The site on this WbqC family protein from Bacillales poses a problem of mixed chemistry. Greasy side chains (L4, I28, V137, F142, P143, I160) lie among lysines, a histidine and the exposed backbone at a helix end, so a binder has to cover nonpolar surface without stranding the polar groups beside it.

Target sequence: MKRLIVAVHQPNYIPWIGFFDKMDQADIFVILDTVQHSRTSVTHRNSIKCPSGSLLLSVPLQNKGQAINQLMINEDHNWNDNHWKSIAYNYRRSKYWELYEDDFKQIYQSNWKHLVDLNMSIIQLVINILKIETNVVKESTFPVDMGVGSSRIVNICKHIGATTYLSGIGAKAYNDEQQFEQNDINLVYQEFIHPYYNQQWGPFMSHLSVLDLIFNQGPQSIDIIRNYRNSTKKSEVYNG

The binder is a nanobody, which starts as: EVQLVESGGGLVQAGGSLRLSCVASGISLSKLNPAWYRQPPGNERDWVATIHDENGYYADSVKGRFTVSRDNAKNTLYLQMNSLEPEDTATYYCWDLLRDIWGQGTLVTVSS

Co-folded model of the target and the binder:
């Protein structure tokens, strides 16, 4: 019997490494673009490294408290130029900057109306850079409503034909594990091990955007993710 | 030019059986994730069944009566419908998640 592993995630802006670690382990990765945006959501913001520590990049929204796929970018700001300048300034001396510069520049030079389209464009570029073969789909593509809570995830799995659901560890308190068992879905938790690698500036800082990994480590970035996933040695440092 | 084409619909008496086919062209079925959906007259689409490898998942309303299967050599997804009820009357669609492609549908009418 061939396993079919499904994972789900909100479509985050320039997501952190753990987002792609989860995706890499799945056969189908479902973007939860229909969930409600909240004030604590990170779908429109993330941090990169700068000399003083971290720099938060926040995409300005017209914010109406709507589902993520309804969020529109506030065009009154020069956010795209400002974000690109910040990224370029902080990473142009990184070892692999020139390898990826033009592709990212093209995204930031484009006109983006909806946040989800910007986020998915960046996510797809990073998938290509990391050579992740996972199929990525939006929840909004399904022709029916999946519901809420654990039932939503179970329905997504059944409608896909998944044998296994890969959950983030943070959802363990919320998951109704019996529902997955009753529907013959194997529930597995992501055990993310944050890699250590050489960065620009100062001491190592974890939980930044994946941009920090790919500009500093380049084509070996996916191997770093996979090696840490398969290792108990957190002290190993990768030099790019 | 990826296409999905359904066939096998028709008029059947309650308690009867039909077998629907969904033939994929332009791509191997193994690179798709197709499922059966249906739209009853005047109603929204409902999920019917999905198969991965040999494992089928079914909506509660059809469980035990319908069987989904696939034949990769013929590039075809099947839906065997037994013990048909008037409530099964609908246009049946094959839909592929990965390409977001619908077939044209095949009408099944179950008369009492």
């Amino acid at each position: 019997m061939k396993r079919l592993i499904v994972a789900v995630h909100q479509p985050n802006y320039i997501p952190w490494i753990g987002f792609f670690d989860k995706m890499d382990q799945a056969d189908i990765f479902v973007i939860l673009d229909t969930v409600q945006h909240s004030r604590t959501s990170v779908t429109h913001r993330n941090s990169i490294k700068c000399p003083s520590g971290s720099l938060l990049l926040s995409v300005p929204l017209q914010n109406k408290g709507q589902a993520i796929n309804q969020l529109m970018i506030n065009e009154d700001h020069n956010w795209n130029d400002n974000h690109w300048k910040s990224i370029a300034y902080n990473y142009r001396r990184s070892k692999y900057w020139e390898l990826y510069e033009d592709d990212f520049k093209q995204i930031y030079q484009s006109n983006w109306k909806h946040l989800v389209d910007l986020n998915m464009s960046i996510i797809q570029l990073v998938i290509n850079i990391l050579k992740i073969e996972t199929n990525v789909v939006k929840e909004s593509t399904f022709p029916v409503d999946m519901g809420v809570g654990s039932s939503r995830i179970v329905n997504i799995c059944k409608h896909i034909g998944a044998t296994t659901y890969l959950s983030g560890i943070g959802a363990k308190a919320y998951n109704d594990e019996q529902q997955f068992e009753q529907n013959d879905i194997n529930l597995v938790y992501q055990e993310f091990i944050h890699p250590y690698y050489n960065q620009q500036w100062g001491p190592f800082m974890s939980h930044l955007s994946v941009l920090d990994l790919i500009f500093n480590q380049g084509p070996q970035s996916i191997d770093i993710i996979r090696n840490y996933r398969n290792s108990t040695k957190k002290s190993e440092v990768y030099n790019g | 030019e990826v296409q999905l084409v359904e066939s096998g619909g028709g008029l059947v008496q309650a308690g009867g059986s039909l077998r629907l086919s969904c033939v994929a062209s332009g791509i191997s079925l193994s690179k798709l994730n197709p499922a059966w959906y249906r739209q009853p007259p005047g109603n929204e689409r409902d999920w019917v069944a999905t198969i991965h490898d040999e494992n089928g998942y079914y909506a509660d309303s059809v469980k035990g009566r319908f069987t989904v299967s696939r034949d990769n050599a013929k590039n075809t997804l099947y839906l065997q419908m037994n013990s048909l009820e008037p409530e099964d009357t609908a246009t049946y669609y094959c839909w592929d998640l990965l390409r977001d492609i619908w077939g044209q549908g095949t009408l099944v009418t179950v008369s009492s």

Numbering is sequential along each chain and follows no antibody scheme. All the structures and binding effects described here come from computation, and none from measurement.

## Mutant 1: L98→I

The predicted binding outcome for L98→I in the nanobody's CDR3, compared with the starting design, is a loss. Leucine rests against target N135, and so does isoleucine, so the contacts do not explain the difference. Branching closer to the backbone may suit this loop position less well. L98 stays.

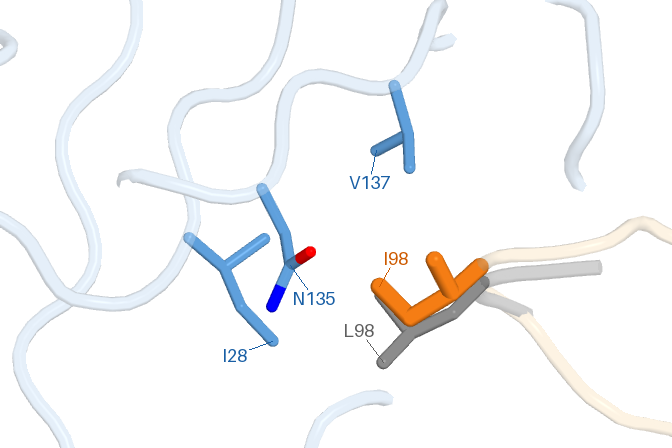
L98→I near target I28, N135 and V137, with the old side chain in gray, the new one in orange and target residues in blue. Only one of the repeated predictions is pictured each time, with dashes for its possible hydrogen bonds; the text follows the consensus of the predictions, so the two can differ.

## Mutant 2: N33→H

After N33→H in CDR1, the modelled interface is more stable than in the starting design. Asparagine hydrogen-bonds to the backbone of target I160. Histidine keeps that bond and also lays its ring against target I28 and I160, although binder H52 loses touch with target G161. A ring that offers both a polar nitrogen and a flat face seems well matched to a spot where backbone and aliphatic side chains meet. H33 is carried forward in the best design so far.

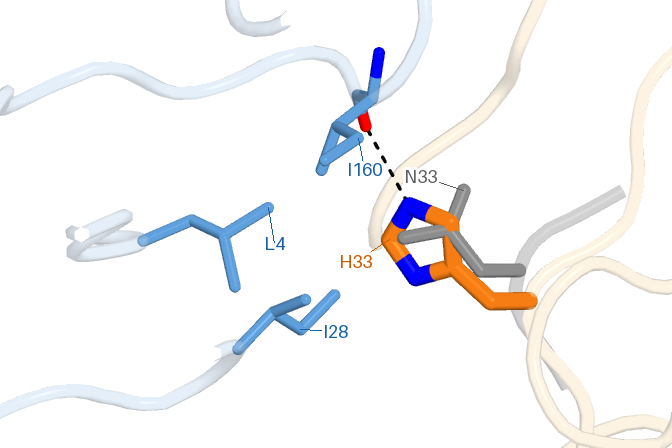
N33→H with target L4, I28 and I160.

## Mutant 3: D53→E

With D53→E in CDR2, the complex is predicted to form about as readily as with the best design so far. Both acids lie against target K2. The extra methylene preserves the charge and reaches no new partner, and D53 is retained.

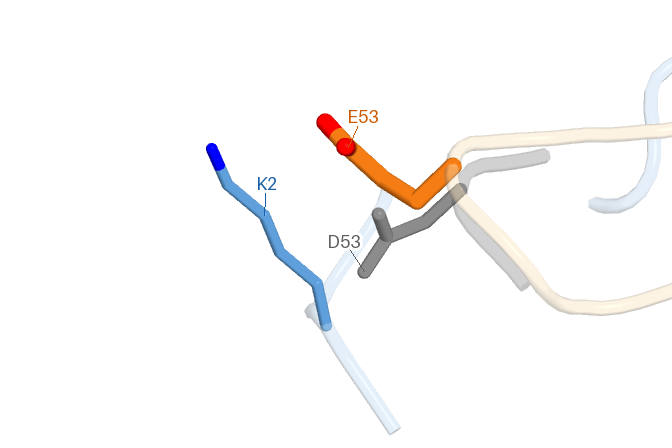
D53→E beside target K2.

## Mutant 4: L97→F

For L97→F in CDR3, the computed outcome is a large loss against the best design so far. Leucine sits among target V137, F142 and I160. Phenylalanine keeps these neighbors and adds I28, but binder H33 loses its contacts with I28 and I160, including the backbone hydrogen bond. The larger ring probably crowds the histidine out of a patch they share, so the substitution is dropped.

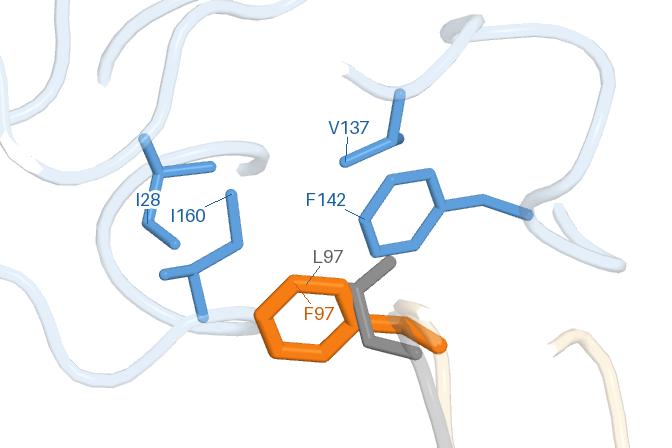
L97→F among target I28, V137, F142 and I160.

## Mutant 5: D53→L

The interface after D53→L is expected to be about as stable as that of the best design so far. Leucine meets target K2 just as aspartate does. Removing the negative charge costs nothing evident, which suggests that attraction to this lysine contributes little. D53 stays.

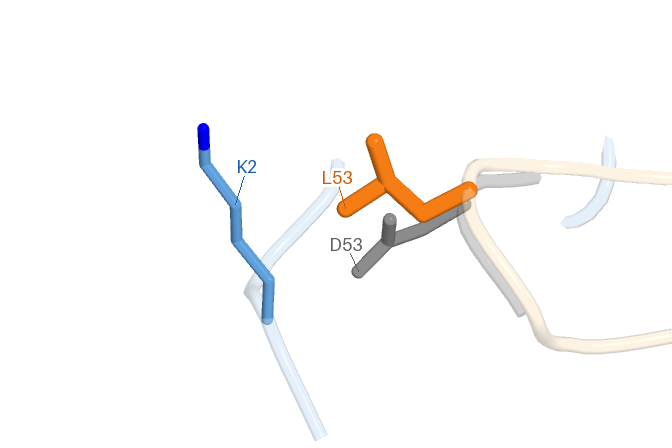
D53→L next to target K2.

## Mutant 6: H52→I

With H52→I in CDR2, the complex is predicted to form far less readily than with the best design so far. Histidine lies against target L4, which might seem a natural partner for isoleucine, yet the mutant cannot be placed reliably on the target. With no new contacts to inspect, I can only suggest that the ring's flatness or polarity matters. H52 is kept.

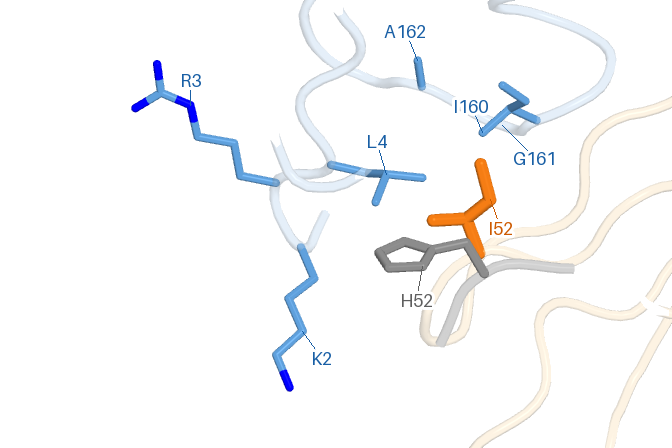
H52→I laid onto the earlier design's pose, with target K2, R3, L4, I160, G161 and A162.

## Mutant 7: L97→I

The predicted result of L97→I, relative to the best design so far, is a gain. Isoleucine keeps target F142 and I160 and gives up V137. Meanwhile binder L98 reaches target I28, and framework Y37 settles against target H159, to which it already makes a hydrogen bond. The benefit plausibly comes from shape: at the same volume, isoleucine lets its neighbors fit more closely, whereas phenylalanine appears to displace one. I97 joins H33 in the best design so far.

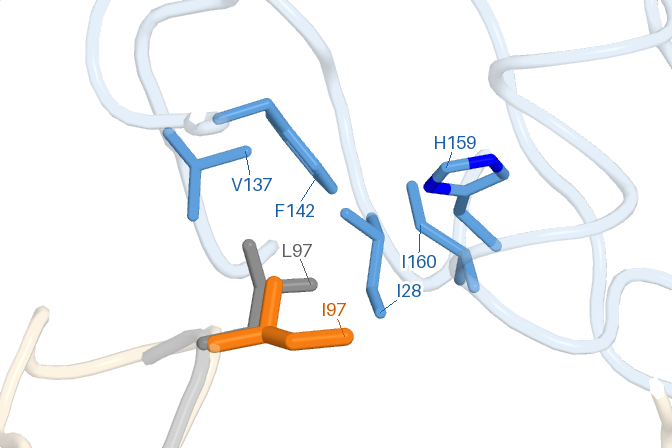
L97→I with target I28, V137, F142, H159 and I160.

## Mutant 8: Y57→H

Y57→H in CDR2 leaves the modelled interface about as stable as in the best design so far. Tyrosine covers target G161, and histidine does the same while adding a hydrogen bond to its backbone. The new bond may merely replace one to water, or offset the smaller ring. Y57 remains.

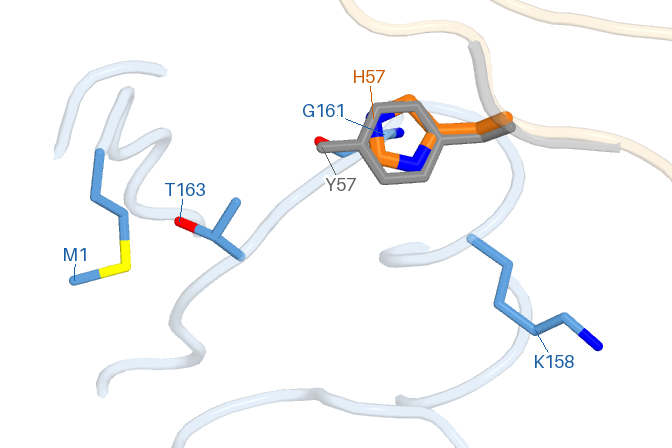
Y57→H near target M1, K158, G161 and T163.

## Mutant 9: T50→E

On making T50→E in CDR2, the complex is expected to form far less readily than with the best design so far. Threonine hydrogen-bonds to the backbone of target H159 and nestles against H159 and I160. With glutamate, no trustworthy binding arrangement emerges. A long, charged side chain probably fits this close space poorly, and it cannot donate a hydrogen bond as the hydroxyl can. T50 is retained.

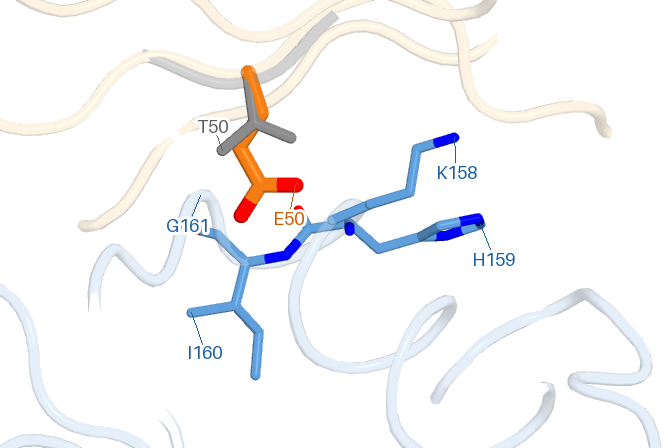
T50→E superimposed on the earlier design's pose, with target K158, H159, I160 and G161.

## Mutant 10: H52→V

The computed outcome for H52→V is a large loss against the best design so far. Histidine now touches target K2 as well as L4, while the valine mutant's position on the target is uncertain. Two β-branched aliphatic residues of different sizes fare alike here, so the trouble is unlikely to be isoleucine's bulk alone. H52 stays.

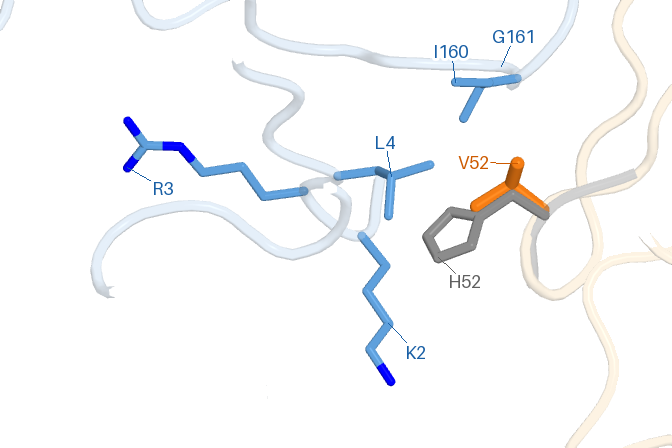
H52→V laid onto the earlier design's pose, with target K2, R3, L4, I160 and G161.

## Mutant 11: D53→W

After D53→W, the predicted stability of the interface roughly matches that of the best design so far. Even the large indole finds only target K2, the same partner as aspartate. This position probably faces mostly solvent, with room to spare. The tryptophan is not adopted.

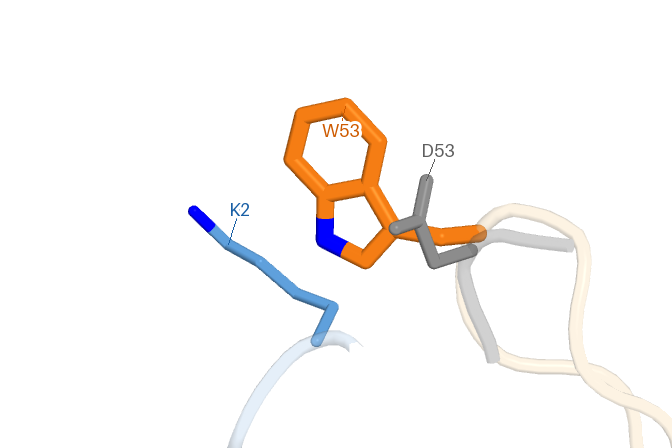
D53→W alongside target K2.

## Mutant 12: N55→M

With N55→M in CDR2, the modelled complex forms about as readily as with the best design so far. Asparagine only grazes target M1 and K2, while methionine makes fuller contact with M1. Chain termini are often mobile, which may be why leaning on this one earns so little. N55 is kept.

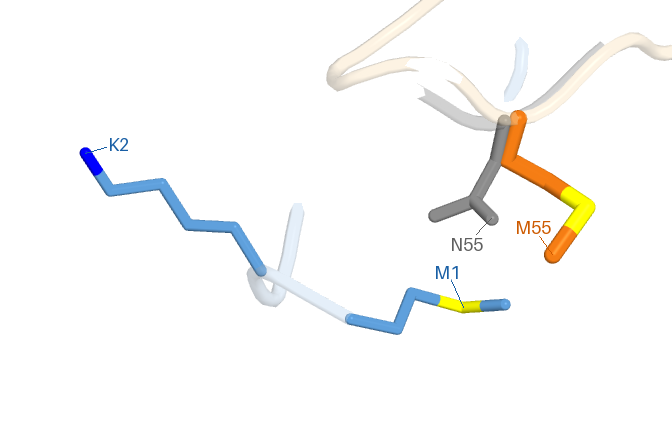
N55→M with target M1 and K2.

## Mutant 13: H33→M

For H33→M, the prediction is a large loss relative to the best design so far. Methionine keeps target I28 and reaches L4, but gives up both the contact with I160 and the hydrogen bond to its backbone. Binder L98 also comes away from I28. Asparagine and histidine both make that bond, so nonpolar contact alone seems a poor replacement. H33 stays.

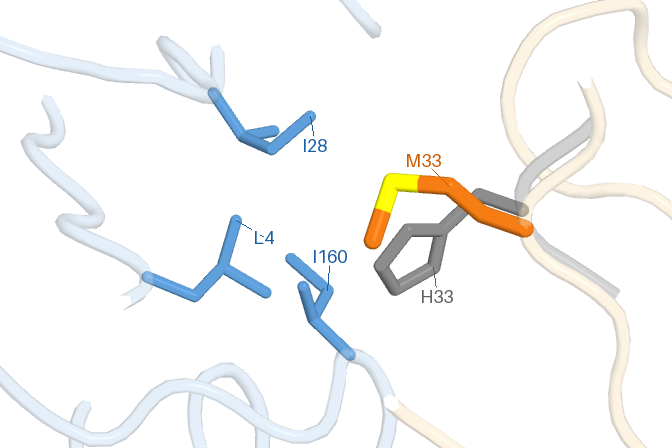
H33→M among target L4, I28 and I160.

## Mutant 14: D53→E

D53→E, now tried with I97 present, gives an interface predicted to be about as stable as that of the best design so far. Glutamate again lies against target K2, as aspartate does, and D53 is retained.

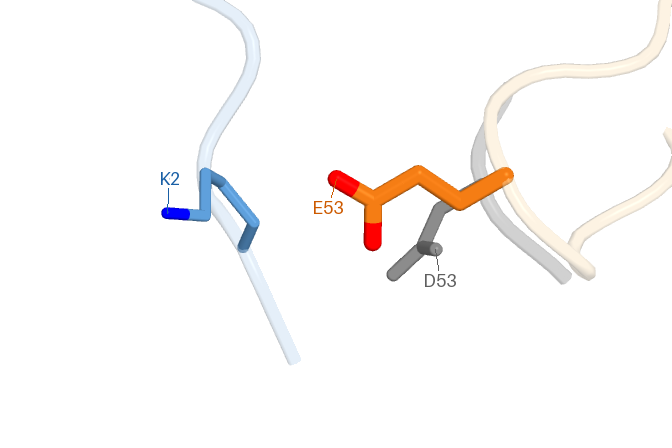
D53→E with target K2.

## What this target wants

The best design overall carries N33→H and L97→I. It is predicted to bind far better than the starting nanobody, and its interface is modelled with confidence.

Final sequence: EVQLVESGGGLVQAGGSLRLSCVASGISLSKLHPAWYRQPPGNERDWVATIHDENGYYADSVKGRFTVSRDNAKNTLYLQMNSLEPEDTATYYCWDILRDIWGQGTLVTVSS

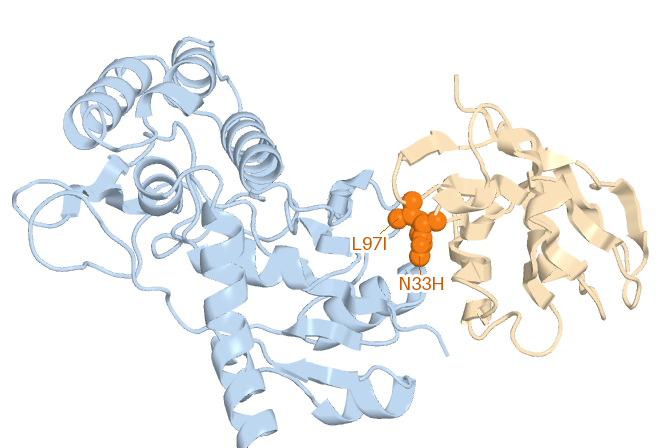
The whole final complex, with the target in pale blue, the binder in pale orange and the side chains that differ from the start as orange spheres.

The predictions favor a binder that grips target H159 and I160 through both backbone hydrogen bonds and snug packing. Binder position 33 does best with histidine, which supplies both, and position 50 prefers the small hydroxyl-bearing threonine to glutamate. Position 52 favors histidine beside target K2 and L4. In CDR3, isoleucine at 97 suits target F142 and I160, and leucine is preferred to isoleucine at 98.

Binder Y37, R45, W47, W95, D100 and W102 complete the interface around target T141 to P143, K158 and H159, though their importance is untested. Positions 53, 55 and 57 tolerate the substitutions tried, without predicted benefit. The changes to avoid, by these predictions, are a bulky aromatic at 97, a long acid at 50, β-branched aliphatics at 52, and giving up the hydrogen bond at 33 for a purely nonpolar contact.